# Mutating a minibinder against a Streptomyces (2E)-enoyl-[ACP] glycyltransferase

The binder covered a stretch of β-strands on the (2E)-enoyl-[ACP] glycyltransferase of Streptomyces, with an arginine-bearing loop on one side and a largely hydrophobic pocket on the other. All complexes were modelled, and the binding outcomes were predicted from them rather than measured.

Target sequence: MMPQQLATDRELLDGVLRPYRDHSRYLREAEVTGRPDTVSARGRFGIAESCYIDDTGHFNAVEFNICYNQLGYYLIAKCVEDRLFEAFSTWTMADFWERQLSDVLIYRLGSRFRRMINPRAFEGEVVFQEPRVSVRPGRPAVMSMETTCSFWDDEGGSADGTVKLAFTRLPQLTA

Starting binder, 70 residues: GELTFDEMAEILEEMWQMAEELLREFPNDPRIQRFARHILDHVAVAEYVLDRREENGESPSGAISVYLMN

Structure prediction before any mutation:
Amino acid sequence: MMPQQLATDRELLDGVLRPYRDHSRYLREAEVTGRPDTVSARGRFGIAESCYIDDTGHFNAVEFNICYNQLGYYLIAKCVEDRLFEAFSTWTMADFWERQLSDVLIYRLGSRFRRMINPRAFEGEVVFQEPRVSVRPGRPAVMSMETTCSFWDDEGGSADGTVKLAFTRLPQLTA
Amino acid sequence: GELTFDEMAEILEEMWQMAEELLREFPNDPRIQRFARHILDHVAVAEYVLDRREENGESPSGAISVYLMN
Repeated sequence: MMPQQLATDRELLDGVLRPYRDHSRYLREAEVTGRPDTVSARGRFGIAESCYIDDTGHFNAVEFNICYNQLGYYLIAKCVEDRLFEAFSTWTMADFWERQLSDVLIYRLGSRFRRMINPRAFEGEVVFQEPRVSVRPGRPAVMSMETTCSFWDDEGGSADGTVKLAFTRLPQLTA
Repeated sequence: GELTFDEMAEILEEMWQMAEELLREFPNDPRIQRFARHILDHVAVAEYVLDRREENGESPSGAISVYLMN
């Protein structure tokens, strides 16, 4: 089965980025690819200057996390909107907008910077896989998601990582 | 010393109960509501992590190291 490739949804991307200050919106374009067991987003990024520190000319760990978050949020939103991933099948877009800032948690983040990336123009990819739902008596269900990411430019710059997500207060299908 | 799985679970249960009490006691205070909600979310994920570590024969240490994606 050929993967579904979805071009940038500008309205969705603008909505996902709205909570970020103008100078910290790094994600410019994003294409989502859907498969039954995994979904991924490939993004194009540009950082004209750091949002928090004097420019060093380097793509740094803070920017890595910001870029991951922006592309990751877009991937979640697109999966919900277009019904691309079973893990989000109980979500509505209203759920996503309510939960974007409060219900997605990171419980492990690892990164590796292999070669310096040109922050002015680079690409990245986030892959979601292996969702798991866990239920404890007297607690709301928690869903975890295994994710990987990579970032690169066209001069051999490269960084990659693994980020483990947890989703709390999961939407229910039944009334 | 380092906490056991049972001691960590007891702490998490106490945190859950405290957060729920805050929600009931201050239903119209948005700052307290947001604070208590964060505690409930962190506890739920920490319990998940604790369960995974126990299943994998790992230490309970670090199970509560969780933060918002933002």

The binder's second helix lay across the strands, and both its first and second helices reached the loop carrying target R136 and R139. Its C-terminal tail made backbone hydrogen bonds to target V104 and I106 and extended into the pocket.

## 1. Positions 43 and 68

The first mutant changed V to E at position 43 and L to K at position 68. V43, in the second helix, had grazed target R139, while L68, in the tail, had rested on target S102. Predicted affinity increased, and both mutations were carried forward.

K68 packed against target S102 and L105, whereas E43 found no steady partner. The long lysine side chain may have covered the surface better, but the two mutations were not tested separately.

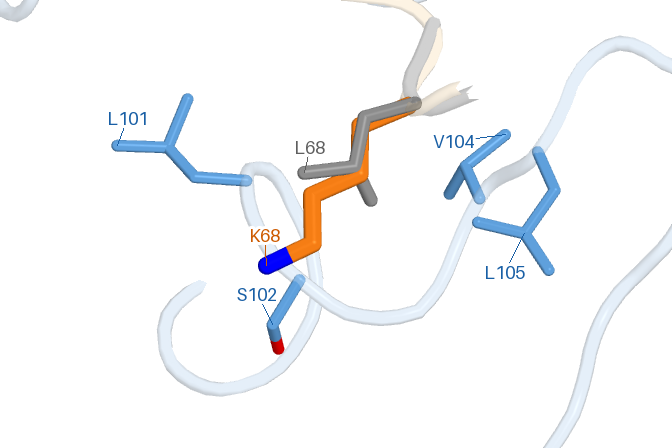
L to K at position 68 near target S102 and L105, with the old side chain gray, the new one orange and target residues blue. These views use one predicted model apiece and draw its polar contacts as dashes; the text counts only contacts that most of the models share.

## 2. Positions 68 and 69

K to V at position 68 was paired with M to Q at position 69. K68 had touched target S102 and L105, and M69 had filled the pocket formed by target Y68, N69, G72, Y73, V104, I106 and L165. A large predicted loss followed, and mutant 1 remained the best design so far.

The binder could not be placed reliably. A polar amide probably suited the pocket poorly, though the valine may also have contributed.

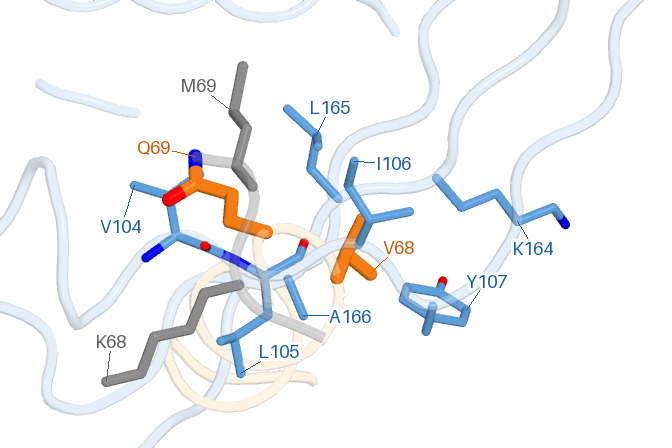
K to V at position 68 and M to Q at position 69, overlaid on the earlier pose near target V104, L105 and I106.

## 3. Positions 13 and 70

This mutant carried E to N at position 13 and N to D at position 70. E13, in the first helix, had formed a salt bridge with target R139; the terminal N70 had hydrogen-bonded to target N69, Y73 and L101. Predicted affinity decreased sharply, and neither mutation was kept.

The binder shifted. N13 made only a hydrogen bond to target R139, and D70 bonded through its backbone to target Y20 and Y73. Losing either the salt bridge or the terminal amide's hydrogen bonds could have been costly.

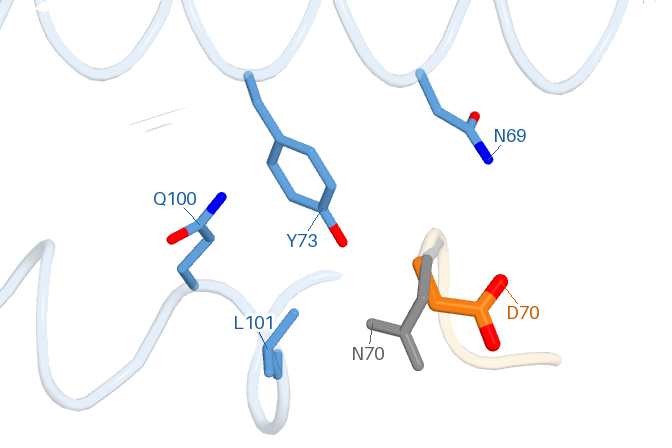
N to D at position 70, with target N69, Y73 and L101.

## 4. Position 65

The single mutation S to Y at position 65 replaced a tail residue that had only brushed target I106 and Y107. The result was a predicted loss, so serine stayed.

Tyrosine engaged those residues no more closely, and binder Y48 gained a hydrogen bond to target S144. The contacts did not explain the loss.

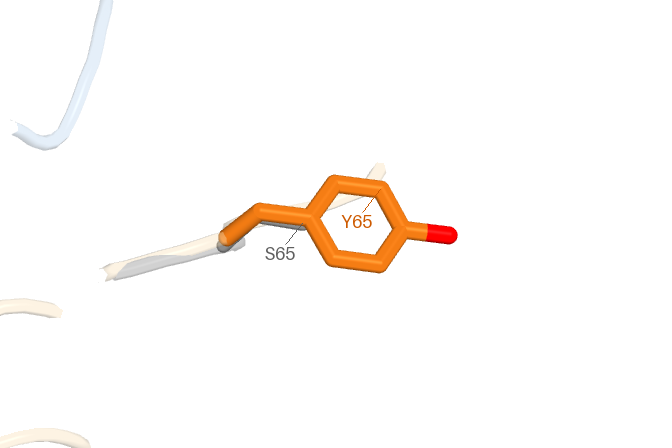
S to Y at position 65, with no target residue near enough to draw.

## 5. Positions 13 and 51

E to R at position 13 and D to Q at position 51 replaced acids that had formed salt bridges with target R139 and R136, respectively. Predicted affinity decreased, and both acids were retained.

R13 had no stable contact, and Q51 hydrogen-bonded to target S134. Binder E43 now paired with both arginines, but apparently could not offset the loss of negative charge facing this basic loop.

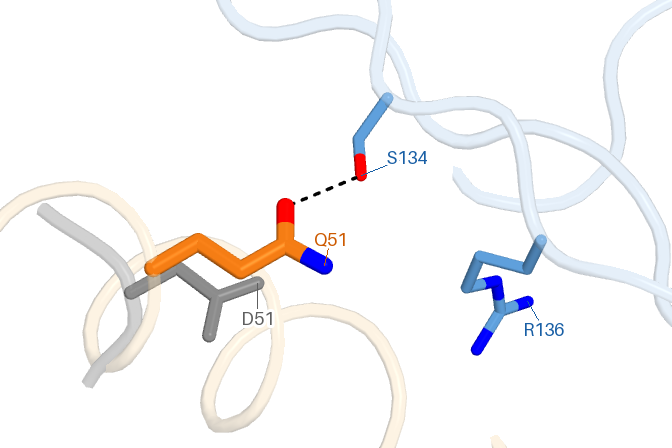
D to Q at position 51, with target S134 and R136.

## 6. Positions 44 and 65

A to F at position 44 accompanied S to W at position 65. A44, in the second helix, had lightly touched target V142 and T168, as S65 had target I106 and Y107. The pair gave a large predicted loss and was dropped.

No dependable binding arrangement emerged. One or both aromatic rings may have been too bulky to accommodate.

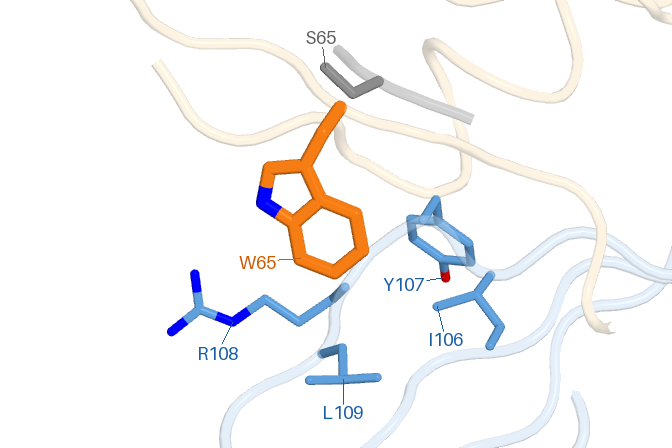
S to W at position 65, with target I106, Y107, R108 and L109.

## 7. Positions 55 and 68

The mutations were E to D at position 55 and K to E at position 68. E55, in the second helix, had formed a salt bridge with target R132, and K68 had lain against target S102 and L105. Predicted affinity decreased greatly, leaving mutant 1 in place.

The shorter D55 lost the salt bridge, and E68 touched only target L105. Reduced reach at position 55 and an acid in the vicinity of target D103 were both plausible causes.

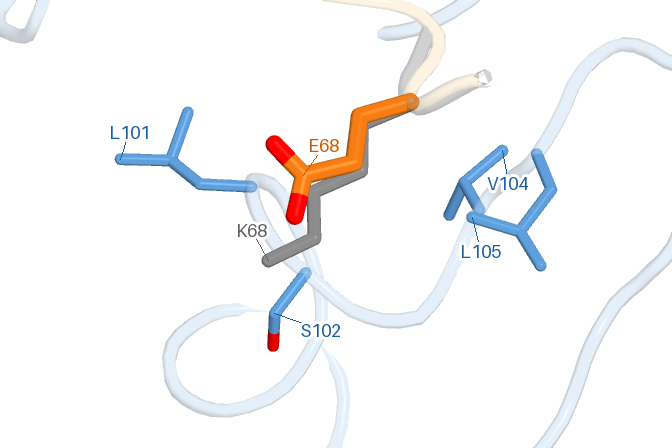
K to E at position 68, with target S102, V104 and L105.

## 8. Positions 41 and 70

This mutant combined D to K at position 41 with N to W at position 70. D41, in the second helix, had contacted target L105 and T168 and formed a salt bridge with target R169. N70 had hydrogen-bonded to target N69, Y73 and L101. The predicted loss was large, and the mutant was set aside.

Its placement was uncertain. Lysine may have repelled target R169, and tryptophan may have crowded the terminal site.

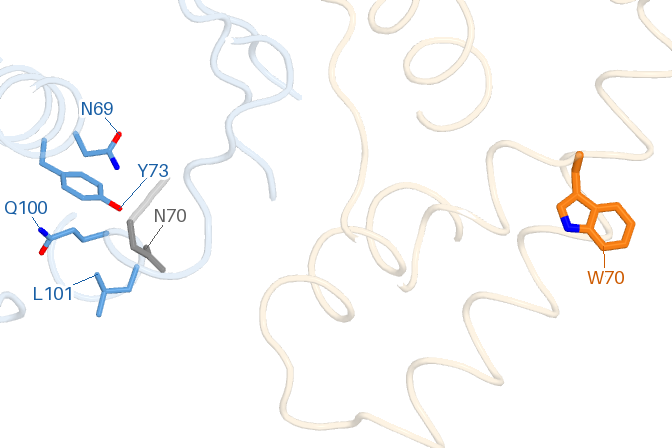
N to W at position 70, overlaid on the earlier pose near target N69, Y73 and L101.

## 9. Position 70

N to Q at position 70 added one methylene to the residue that had hydrogen-bonded to target N69, Y73 and L101. It produced a predicted gain and became the best design so far.

Q70 kept the hydrogen bond to the backbone of target L101 and also packed against that residue, while its own backbone bonded to target Y20 and Y73. The longer amide probably fitted better, even though binder M69 lost contact with target L165.

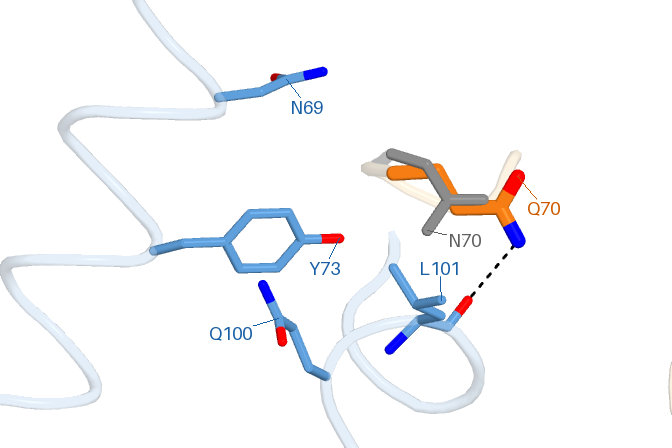
N to Q at position 70, with target N69, Y73 and L101.

## 10. Positions 47 and 70

E to Q at position 47 came with Q to M at position 70. E47, in the second helix, had lain against target R136 and R139, forming a salt bridge with the latter; Q70 had bonded to target Y20, Y73 and L101. Predicted affinity decreased steeply, and mutant 9 stood.

The modelled complex was unreliable. Neutralizing the acid, removing the terminal amide, or both may have loosened the interface.

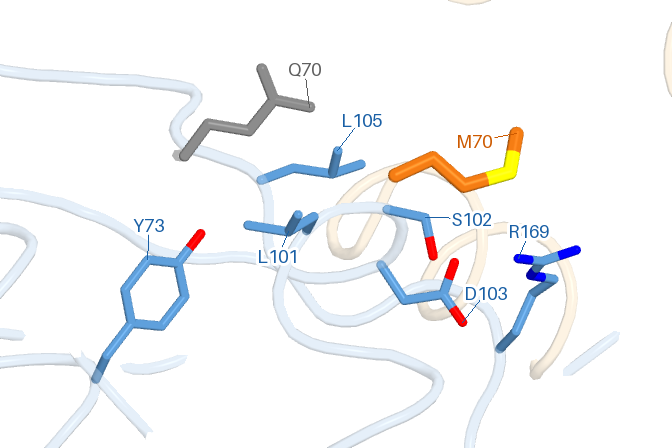
Q to M at position 70, overlaid on the earlier pose near target Y73, L101 and S102.

## 11. Position 69

M to Q at position 69 was now made alone. M69 had packed among target Y68, N69, G72, Y73, V104 and I106. There was a large predicted loss, and methionine was retained.

As with mutant 2, the binder had no well-defined placement, and this time one mutation sufficed. Since the two side chains are similar in length, the likely cost was burying a polar group in a hydrophobic pocket.

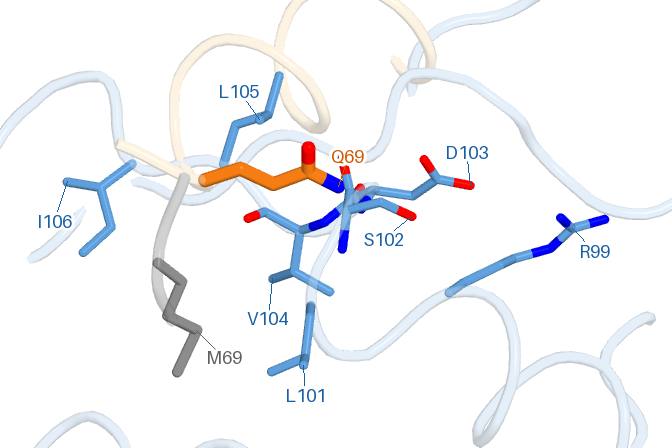
M to Q at position 69, overlaid on the earlier pose near target L101, V104 and I106.

## 12. Position 44

A to L at position 44 enlarged a side chain that had just reached target V142 and T168. Predicted affinity decreased markedly, and the mutant was not carried forward.

L44 made no steady target contact. Binder D41 lost its packing with target L105, while binder M69 regained target L165. In this sequence, leucine may have unsettled the helix without adding a contact of its own.

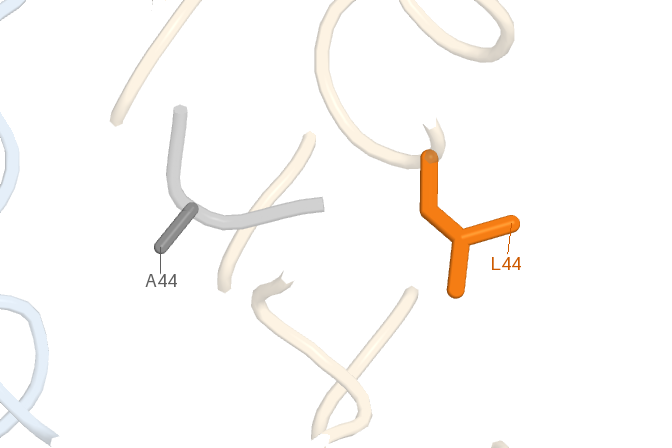
A to L at position 44, with the old binder overlaid on the new pose and no target residue near enough to draw.

## 13. Positions 67 and 68

The tail received Y to N at position 67 and K to R at position 68. Y67 had packed against target I106 and paired with its backbone; K68 had touched target S102 and L105. A large predicted loss ruled the pair out.

New contacts could not be assigned with confidence. The aromatic ring may have been steadying the backbone pairing, although an effect of arginine could not be excluded.

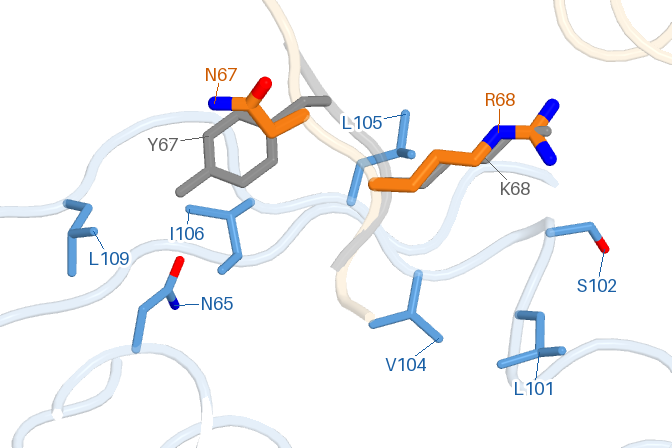
Y to N at position 67 and K to R at position 68, with target S102, L105 and I106.

## 14. Positions 67 and 69

Y to I at position 67 was combined with M to S at position 69. Y67 had lain on target I106, and M69 had occupied the adjoining pocket. Predicted affinity decreased sharply, and both mutations were discarded.

No trustworthy pose was found. Serine probably left the pocket underfilled, while the effect of isoleucine remained unresolved.

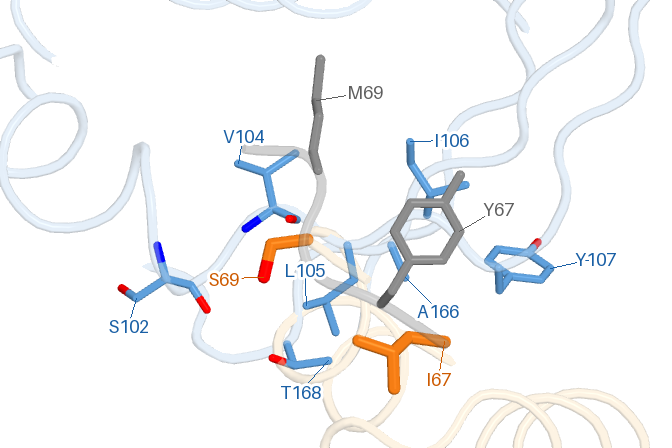
Y to I at position 67 and M to S at position 69, overlaid on the earlier pose near target V104, I106 and Y107.

## 15. Positions 67 and 70

This mutant changed Y to F at position 67 and Q to V at position 70. Y67 had engaged target I106, and the Q70 side chain had bonded to the backbone of target L101. The outcome was a predicted loss, so mutant 9 remained the best design so far.

F67 preserved the tyrosine's contacts. V70 still packed against target L101 but could not hydrogen-bond through its side chain. That missing bond was a plausible cause, although contacts around target R136 and R139 also rearranged.

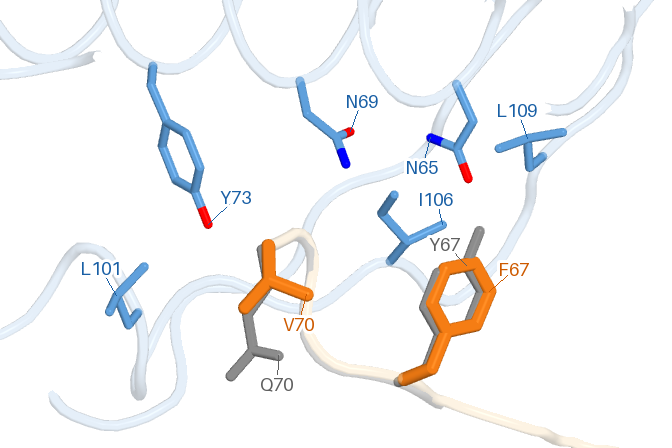
Y to F at position 67 and Q to V at position 70, with target Y73, L101 and I106.

## 16. Positions 52 and 69

R to V at position 52 was paired with M to E at position 69. R52, in the second helix, had touched the like-charged target R132, and M69 had sat in the pocket. Predicted affinity decreased greatly, and neither change was kept.

The binder's position was poorly defined. Burying a carboxylate probably outweighed any relief of repulsion between the arginines.

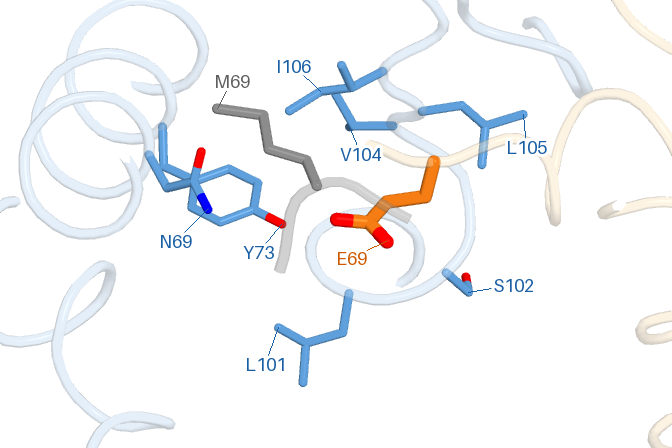
M to E at position 69, overlaid on the earlier pose near target Y73, V104 and I106.

## 17. Positions 43 and 44

E to V at position 43 accompanied A to L at position 44. E43 had lacked a steady partner, and A44 had grazed target V142 and T168. Predicted affinity increased, making this the best design so far.

L44 packed against target R139, P140, V142 and T168, while V43 brushed target R139. This sequence differed from mutant 12 only at position 43, so the leucine's fit apparently depended on its neighbour. Glutamate there may have favored a loop or helix position that kept leucine off this patch.

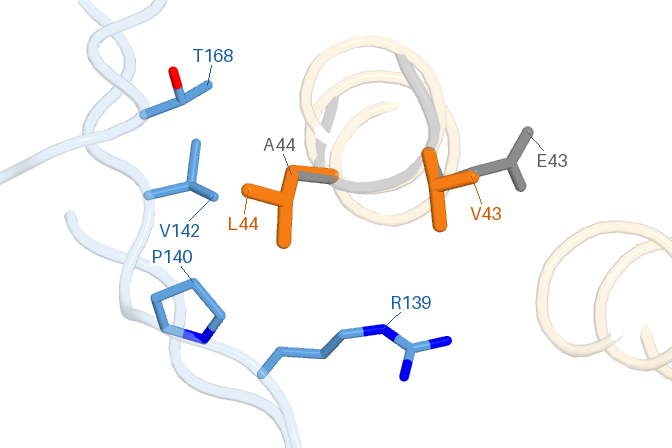
E to V at position 43 and A to L at position 44, with target R139, P140, V142 and T168.

## 18. Positions 68 and 70

The mutations were K to Q at position 68 and Q to M at position 70. K68 had rested on target S102 and L105, and Q70 had bonded to target Y20, Y73 and L101. They gave a predicted loss and were not kept.

Q68 retained the lysine's packing. M70 kept the backbone hydrogen bonds to both tyrosines but no longer touched target L101. That change, or the removal of positive charge at position 68, could have accounted for the loss.

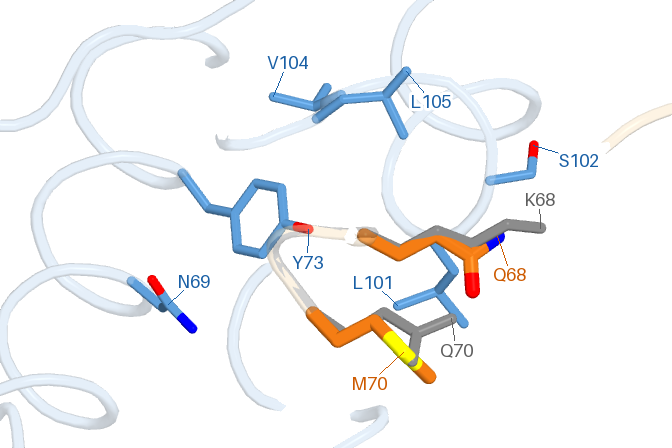
K to Q at position 68 and Q to M at position 70, with target Y73, L101, S102 and L105.

## The resulting design and the target's preferences

Mutant 17 was the best overall, with a confidently modelled interface and a large predicted gain over the start. It carried A to L at position 44, L to K at position 68 and N to Q at position 70; position 43 had returned to valine.

Final binder: GELTFDEMAEILEEMWQMAEELLREFPNDPRIQRFARHILDHVLVAEYVLDRREENGESPSGAISVYKMQ

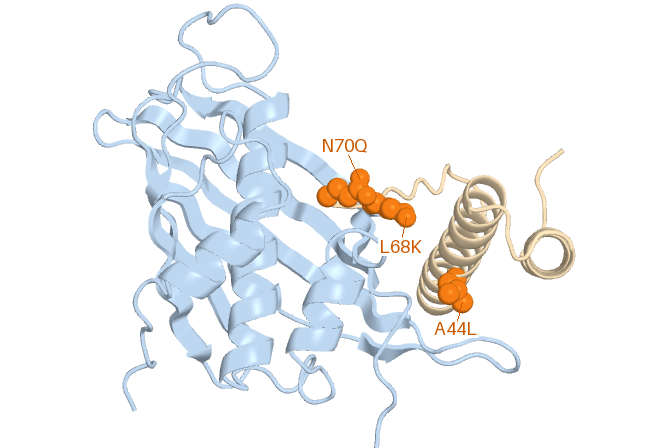
The final complex, with the target pale blue, the binder pale orange and side chains that differ from the start as orange spheres.

In the tail, the predictions favored backbone pairing with target V104 and I106, with methionine at position 69 filling the hydrophobic pocket. Around it, they favored an aromatic ring at position 67, lysine at position 68 and glutamine at position 70, which both packed against and hydrogen-bonded to target L101. The preferences at positions 67 and 68 rested on paired mutations and were less certain.

In the helices, the predictions favored acids at positions 13, 47, 51 and 55 facing target R139, R136 and R132, and aspartate at position 41 beside target T168, again on evidence from paired mutations. Binder W16, V45, Y48, V49 and V66 supplied further packing but were never varied. Leucine at position 44 was favored beside valine at position 43, but not beside glutamate.

The predictions argued against polar or charged residues at position 69, large aromatics at position 65, loss of the side-chain amide at position 70, and removal of the acids that met the target's arginines.